The binder lays two helices across a largely nonpolar surface of its target, a DNA-directed RNA polymerase subunit from asterids. That surface takes in a helix, several strands and nearby loops. Structures and changes in binding are all computational predictions, not experimental observations.

Target sequence: MLLEVECLHEVVIPTKDIDTNGMVPARLVVTNLLKKLTAYKALDGDGYILGVTKLKTICKGKRHESTKCFSFLVAFICRTLLPMKGEVMFGIVHRVLRTGVFLKSGPMELVYLSAQKMPNYHLVDEGNPLFLSNDLSRIEEGVVIRFVVLATRWRQMNCDISVLASIEGDSLGPVATAGLDGFEL

Starting binder: MEAVAFILSSDDGTIIIPFLEQAQRALELYRSSNDDGGGVESELERILRRFQAFAERFLLMEKEEQ

In silico complex, binder last:
């Protein structure tokens, strides 16, 4: 689900980077805000940050003499991707295991599709595992999958979200990708 | 995307690239699937444009501060 989120974050800037008048360039505040946001993959409850779209307010700085820095409260609008239970999404297979596959979907790198959620697919394991359907569709690295979100979990230590996927249901599973017309002999 | 090319040519541009790449990868999945996901493709395009506009204003804001 694509969200618009109103955020309030503290940004810390060394006193040496602030001019003698106590003025700070808005560019420097925004630069440090974006650096801080890259340290987080996702926000708990709000999802993965795709970008900032508006700067609302930079509140007056607070000097911290003991650490020789200023702190600023910054209000801004960002856009996020939050996976929701029941949502249909697309991902590309990047790892195949005997138990299932891992998908990547934009910022989401922890999407797991269990073999138990792949009706009519069976494991073919002849050195490089893949899943093969009765109609010869393949689930292997590089395949784009249309899936439904069964569950999500916030991972505090990693600041990211894990997703359990399924292709049980109509119109779910491998999809043809535009521009993948291979040369055939 | 002219603004992306300008951002990539500056030292400050490297802080913006991770966000652009994440959104762009998601957009490419929807484009390649022949399914816009009920309007998700167009919304991702708008997010990319809005963030690029924000990044451009950030560089123009530097000019105005002088």

Each step modifies the parent, the best design so far.

## Step 1

Q: Binder Phe19 rests on target Leu34, Leu37, Thr38, Ile49 and Leu50, while binder Ala26 grazes target Gly106. Do F19Y and A26V hurt predicted binding?

A: Yes, badly, and no reliable complex emerges. A hydroxyl may suit that greasy patch poorly, or valine may crowd the target loop. The parent stays.

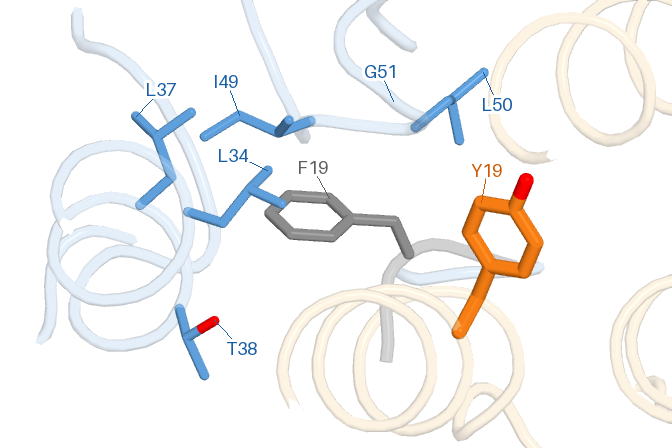
F19Y near target Leu34, Ile49 and Leu50, with the old side chain gray, the new one orange and target residues blue. Each close-up shows one of several predicted models, with close polar atoms joined by dashes; the text counts only contacts that most of the models share.

## Step 2

Q: Binder Ala26 sits by target Gly106, and binder Met61 has no consistent partner. How does the A26D, M61L variant stack up against the parent?

A: Far behind in predicted binding, with its placement uncertain. Burying a carboxylate may be costly, though M61L could contribute.

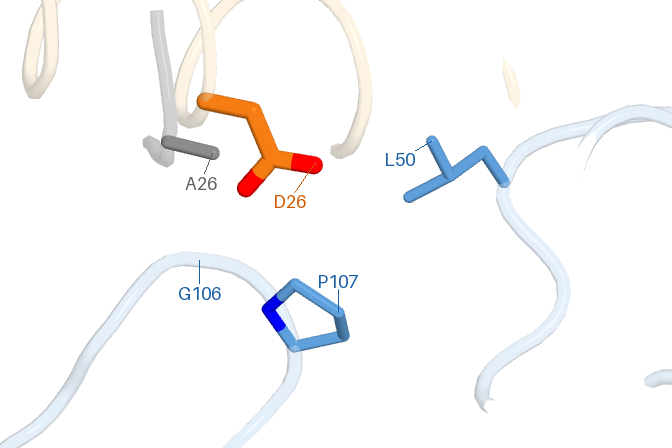
A26D near target Leu50, Gly106 and Pro107.

## Step 3

Q: Binder Ser33 meets target Phe90, and binder Asn34 brushes target Ala178. Do S33V and N34A make a weaker predicted binder?

A: No, a stronger one, and both carry forward. Val33 keeps the Phe90 contact and Ala34 skims target Ala176, although binder Asp35 loses target Phe90 and Arg146. Valine plausibly suits the aromatic ring better than serine, but neither replacement is tested alone.

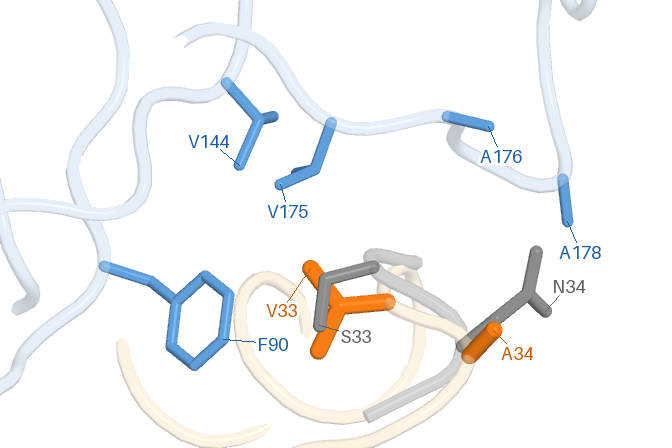
S33V and N34A near target Phe90, Ala176 and Ala178.

## Step 4

Q: Binder Ile15 lies against target Thr31, Leu34 and Lys35, while binder Glu62 has no stable contact in this parent. Do I15V and E62A hurt modelled binding?

A: Yes, so both are dropped. Ala62 meets target Arg27, but Val15 misses Thr31, and binder Phe54 and Phe58 lose target Leu55. Valine may be too short here.

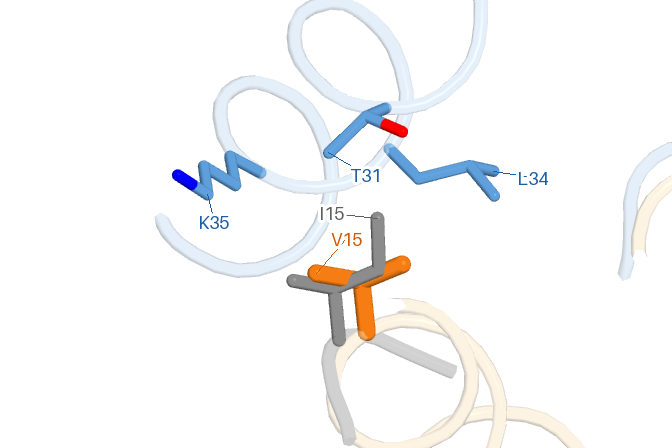
I15V beside target Thr31, Leu34 and Lys35.

## Step 5

Q: Binder Tyr30 leans on target Phe90, and binder Glu62 lacks a regular partner. How does Y30E with E62R compare with the parent?

A: Its predicted binding falls far behind, with no dependable docking. Glutamate removes an aromatic partner for Phe90, and arginine might repel target Arg27.

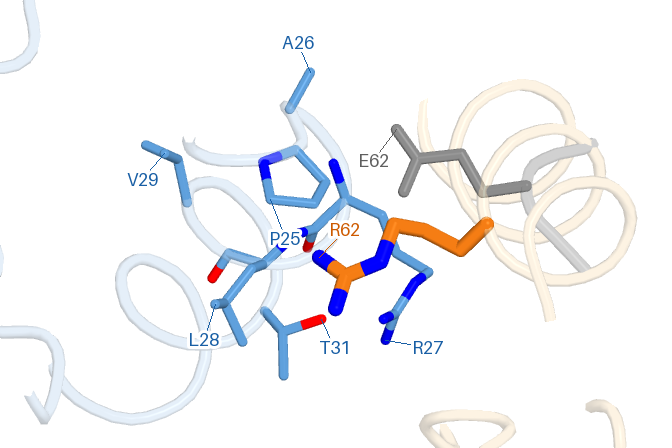
E62R laid onto the earlier design's pose, near target Ala26 and Arg27.

## Step 6

Q: Binder Ile15 touches target Thr31, Leu34 and Lys35, and binder Pro18 just reaches target Thr38. Do I15L and P18S weaken computed binding?

A: Yes, greatly, and the binder finds no convincing position. Losing proline's rigidity could alter the helix, but this pair alone cannot assign the blame.

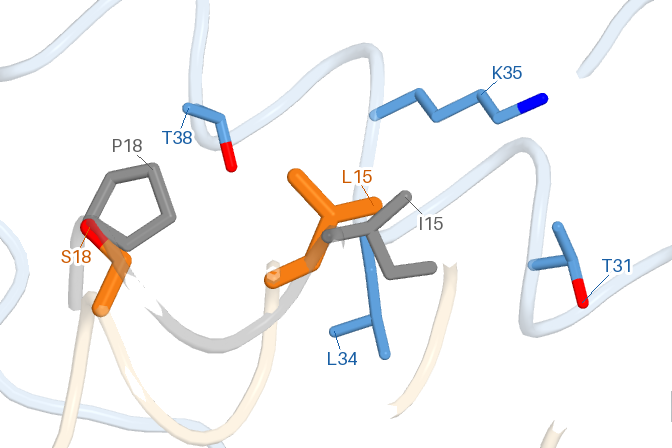
I15L and P18S near target Thr31, Leu34, Lys35 and Thr38.

## Step 7

Q: Binder Phe19 contacts target Leu37, Thr38, Ile49 and Leu50, and binder Phe51 covers target Gly51 and Val52. Do F19L and F51L hurt predicted binding?

A: No, it is essentially unchanged, and the parent stays. Leu19 makes only light contact, while Leu51 adds target Leu50. Aromatic rings appear dispensable here when nonpolar side chains take over, though a gain could mask a loss.

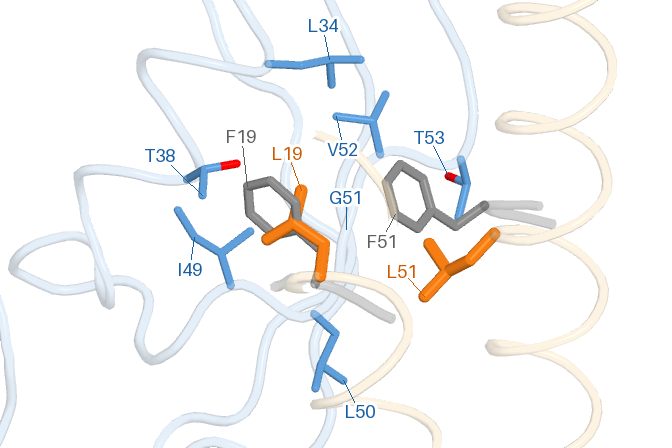
F19L and F51L near target Thr38, Ile49, Leu50, Gly51 and Val52.

## Step 8

Q: Binder Ile17 has no lasting target contact, while binder Ser32 touches target Thr177 and shares a backbone hydrogen bond with target Ala178. How does I17E with S32K stack up?

A: Ahead in predicted binding, making it the new parent. Glu17 still has no partner, and Lys32 keeps Thr177 without showing the hydrogen bond. These contacts do not explain the gain.

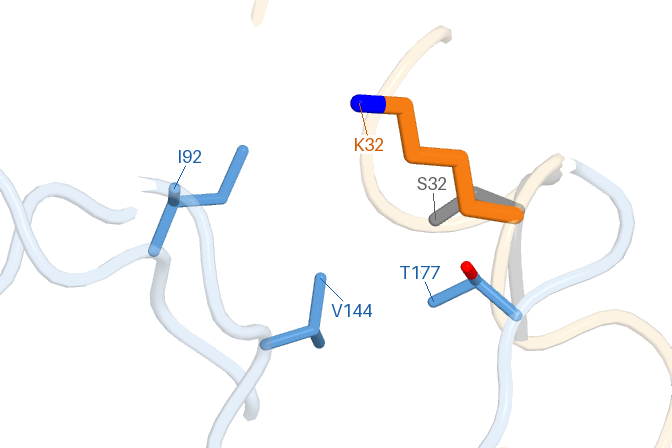
S32K near target Ile92, Val144 and Thr177.

## Step 9

Q: Binder Phe51 covers target Gly51 and Val52, and binder Phe54 spans target Val30 and Val52 through Leu55. Do F51I and F54Q give a weaker predicted binder?

A: Yes, far weaker, with no trustworthy arrangement. Position 51 tolerated leucine, so suspicion falls on losing Phe54's broad nonpolar face, though isoleucine's branching could also matter.

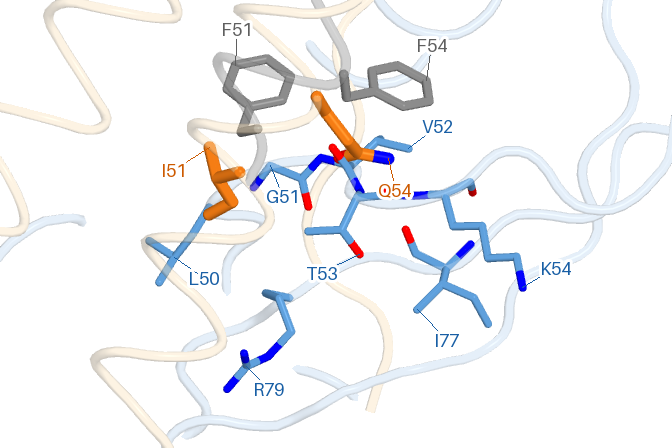
F51I and F54Q laid onto the earlier design's pose, along target Leu50 through Lys54.

## Step 10

Q: Binder Asp12 grazes target Arg27, and binder Ile47 nestles against target Leu2, Leu50 and Arg79. Do D12Y and I47S hurt computed binding?

A: Yes, and the parent stands. Tyr12 hydrogen-bonds to Arg27 and reaches target Thr31, but Ser47 retains only Arg79. Losing both leucine contacts probably outweighs the additions.

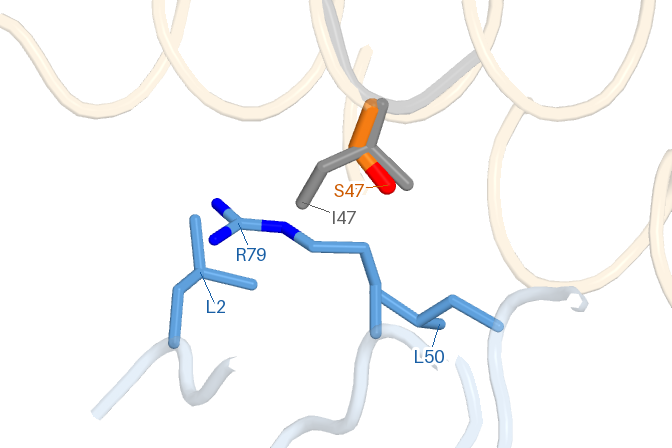
I47S near target Leu2, Leu50 and Arg79.

## Step 11

Q: Binder Ala26 borders target Gly106, and binder Glu62 now forms a salt bridge with target Arg27. Where does A26G with E62Q stand against the parent?

A: Far behind in predicted binding, without a settled pose. Glycine may loosen the helix, and glutamine gives up the charge pairing.

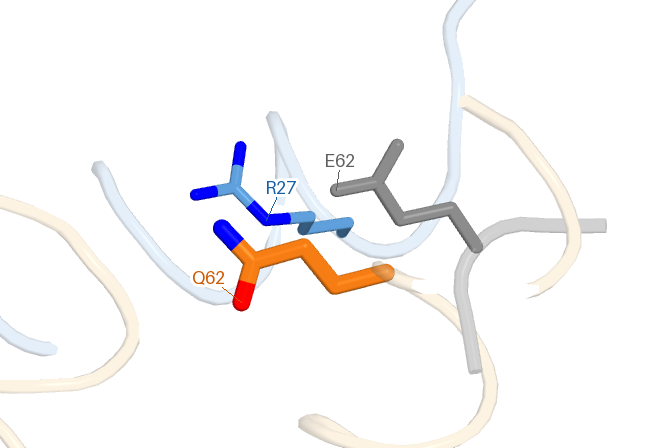
E62Q laid onto the earlier design's pose, beside target Arg27.

## Step 12

Q: Binder Val33 contacts target Phe90, and binder Arg50 lies on target Thr53. Do V33T and R50I make a weaker modelled binder?

A: Yes, much weaker. Both contacts survive and Thr33 adds target Val175, but binder Phe54 loses Thr53 and the Glu62 salt bridge disappears. Added polarity beside Phe90 may contribute, though the contacts hardly explain so large a drop.

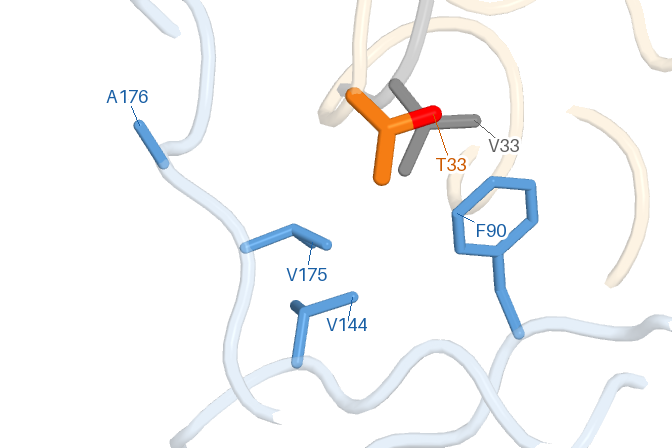
V33T near target Phe90, Val144 and Val175.

## Step 13

Q: Binder Asp36 touches target Phe90, and binder Phe58 sits on target Ala26, Val30 and Leu55. Do D36E and F58K hurt predicted binding?

A: Yes, severely, leaving the binding mode unresolved. A charged lysine on that hydrophobic patch seems a likelier cause than the longer acid.

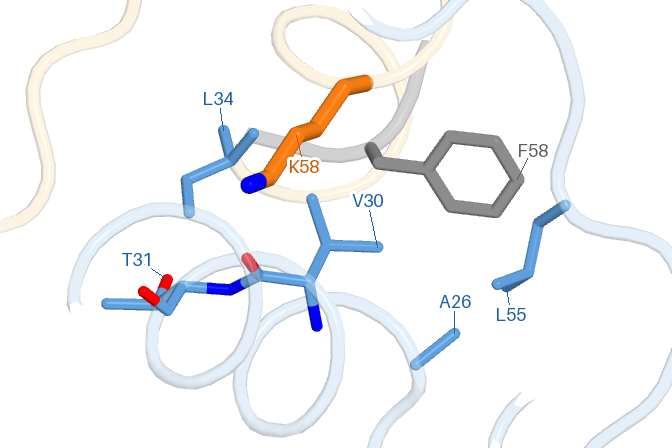
F58K laid onto the earlier design's pose, near target Ala26, Val30 and Leu55.

## Step 14

Q: Binder Phe19 rests among target Leu34, Leu37, Thr38, Ile49 and Leu50, and binder Glu62 pairs with target Arg27. How does F19R with E62D stack up?

A: Far behind in computed binding, with no credible complex. Together with the tyrosine and leucine variants, this suggests position 19 prefers purely nonpolar side chains. The shorter Asp62 may also matter.

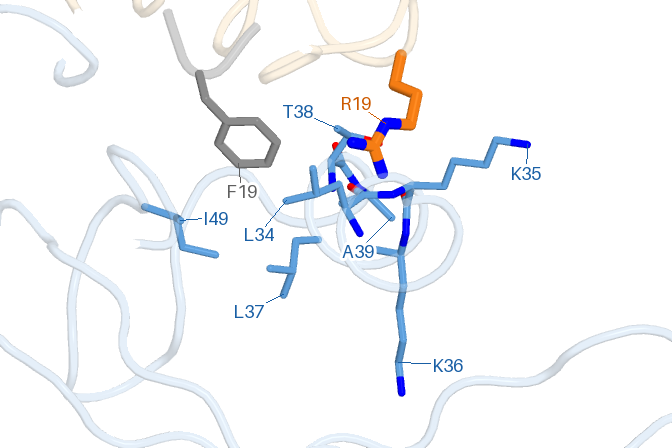
F19R laid onto the earlier design's pose, near target Leu34, Leu37 and Ile49.

## Step 15

Q: Binder Leu29 fits against target Phe90, Ile92, Ser105 and Val144, and binder Asp36 also meets Phe90. Do L29H and D36N weaken predicted binding?

A: Yes, sharply. His29 hydrogen-bonds to the target backbone at Phe90 and Gly106 but abandons Ile92 and Val144. Binder Asn36 and Tyr30 both lose Phe90. The new bonds apparently cannot repay the lost packing.

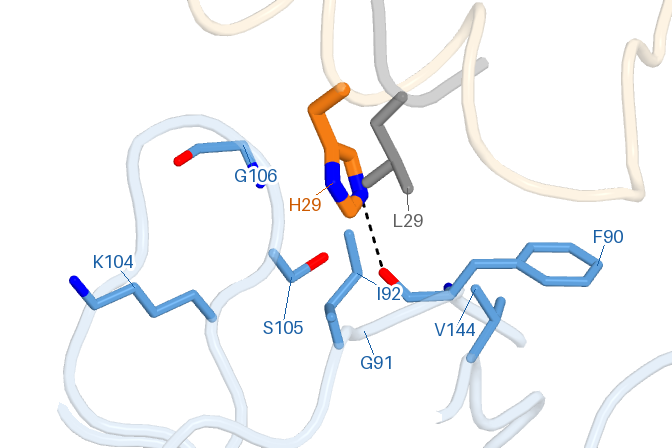
L29H near target Phe90, Ile92, Gly106 and Val144.

## Step 16

Q: Binder Ile15 contacts target Thr31, Leu34 and Lys35, and binder Gln22 rests on target Pro107. Do I15L and Q22R hurt predicted binding?

A: No, they help, and both are kept. Leu15 holds the same partners. Arg22 keeps Pro107, lies along target Lys41 and hydrogen-bonds to the target backbone at Tyr40, Lys41 and Ile49. Its long reach and multiple donors plausibly drive the gain, although it is not tested alone. Leucine's acceptance here points to P18S as the likelier problem in step 6.

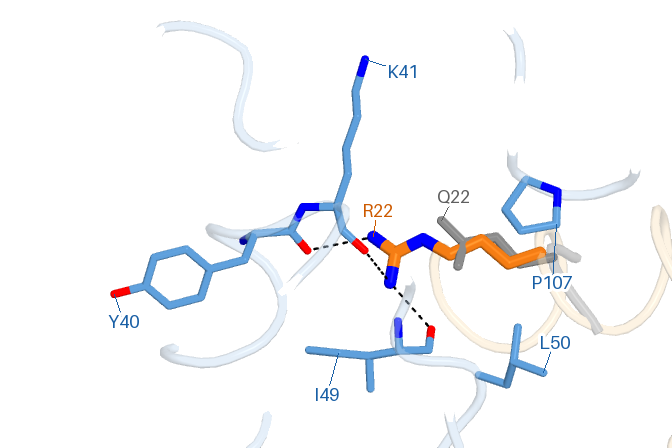
Q22R near target Tyr40, Lys41, Ile49 and Pro107.

## The resulting design

The best design comes from step 16 and carries I15L, I17E, Q22R, S32K, S33V and N34A. Its predicted binding is far better than the start's, and its interface is modelled with confidence.

Final binder: MEAVAFILSSDDGTLIEPFLERAQRALELYRKVADDGGGVESELERILRRFQAFAERFLLMEKEEQ

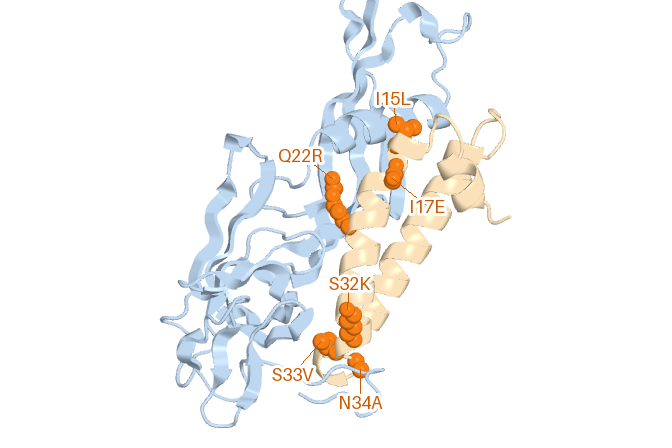
The final complex, with the target pale blue, the binder pale orange and side chains that differ from the start as orange spheres.

## What this target wants

The predictions favor continuous nonpolar coverage, though paired replacements make each preference an inference. On the binder, that means leucine or isoleucine at 15 against the target helix, phenylalanine or leucine at 19 and 51, and isoleucine at 47 beside target Leu2 and Leu50. Binder Phe54 and Phe58 cover the region around target Val30 and Leu55, while binder Leu29, Tyr30 and Val33 surround target Phe90.

Among polar contacts, the predictions favor arginine at binder position 22, reaching the target backbone. They also support keeping binder Pro18, Ala26 and Glu62, since every variant altering them fares worse. Avoid putting charged or polar groups into the nonpolar patches, shortening the side chains at 15 and 47, or trading hydrophobic packing for hydrogen bonds.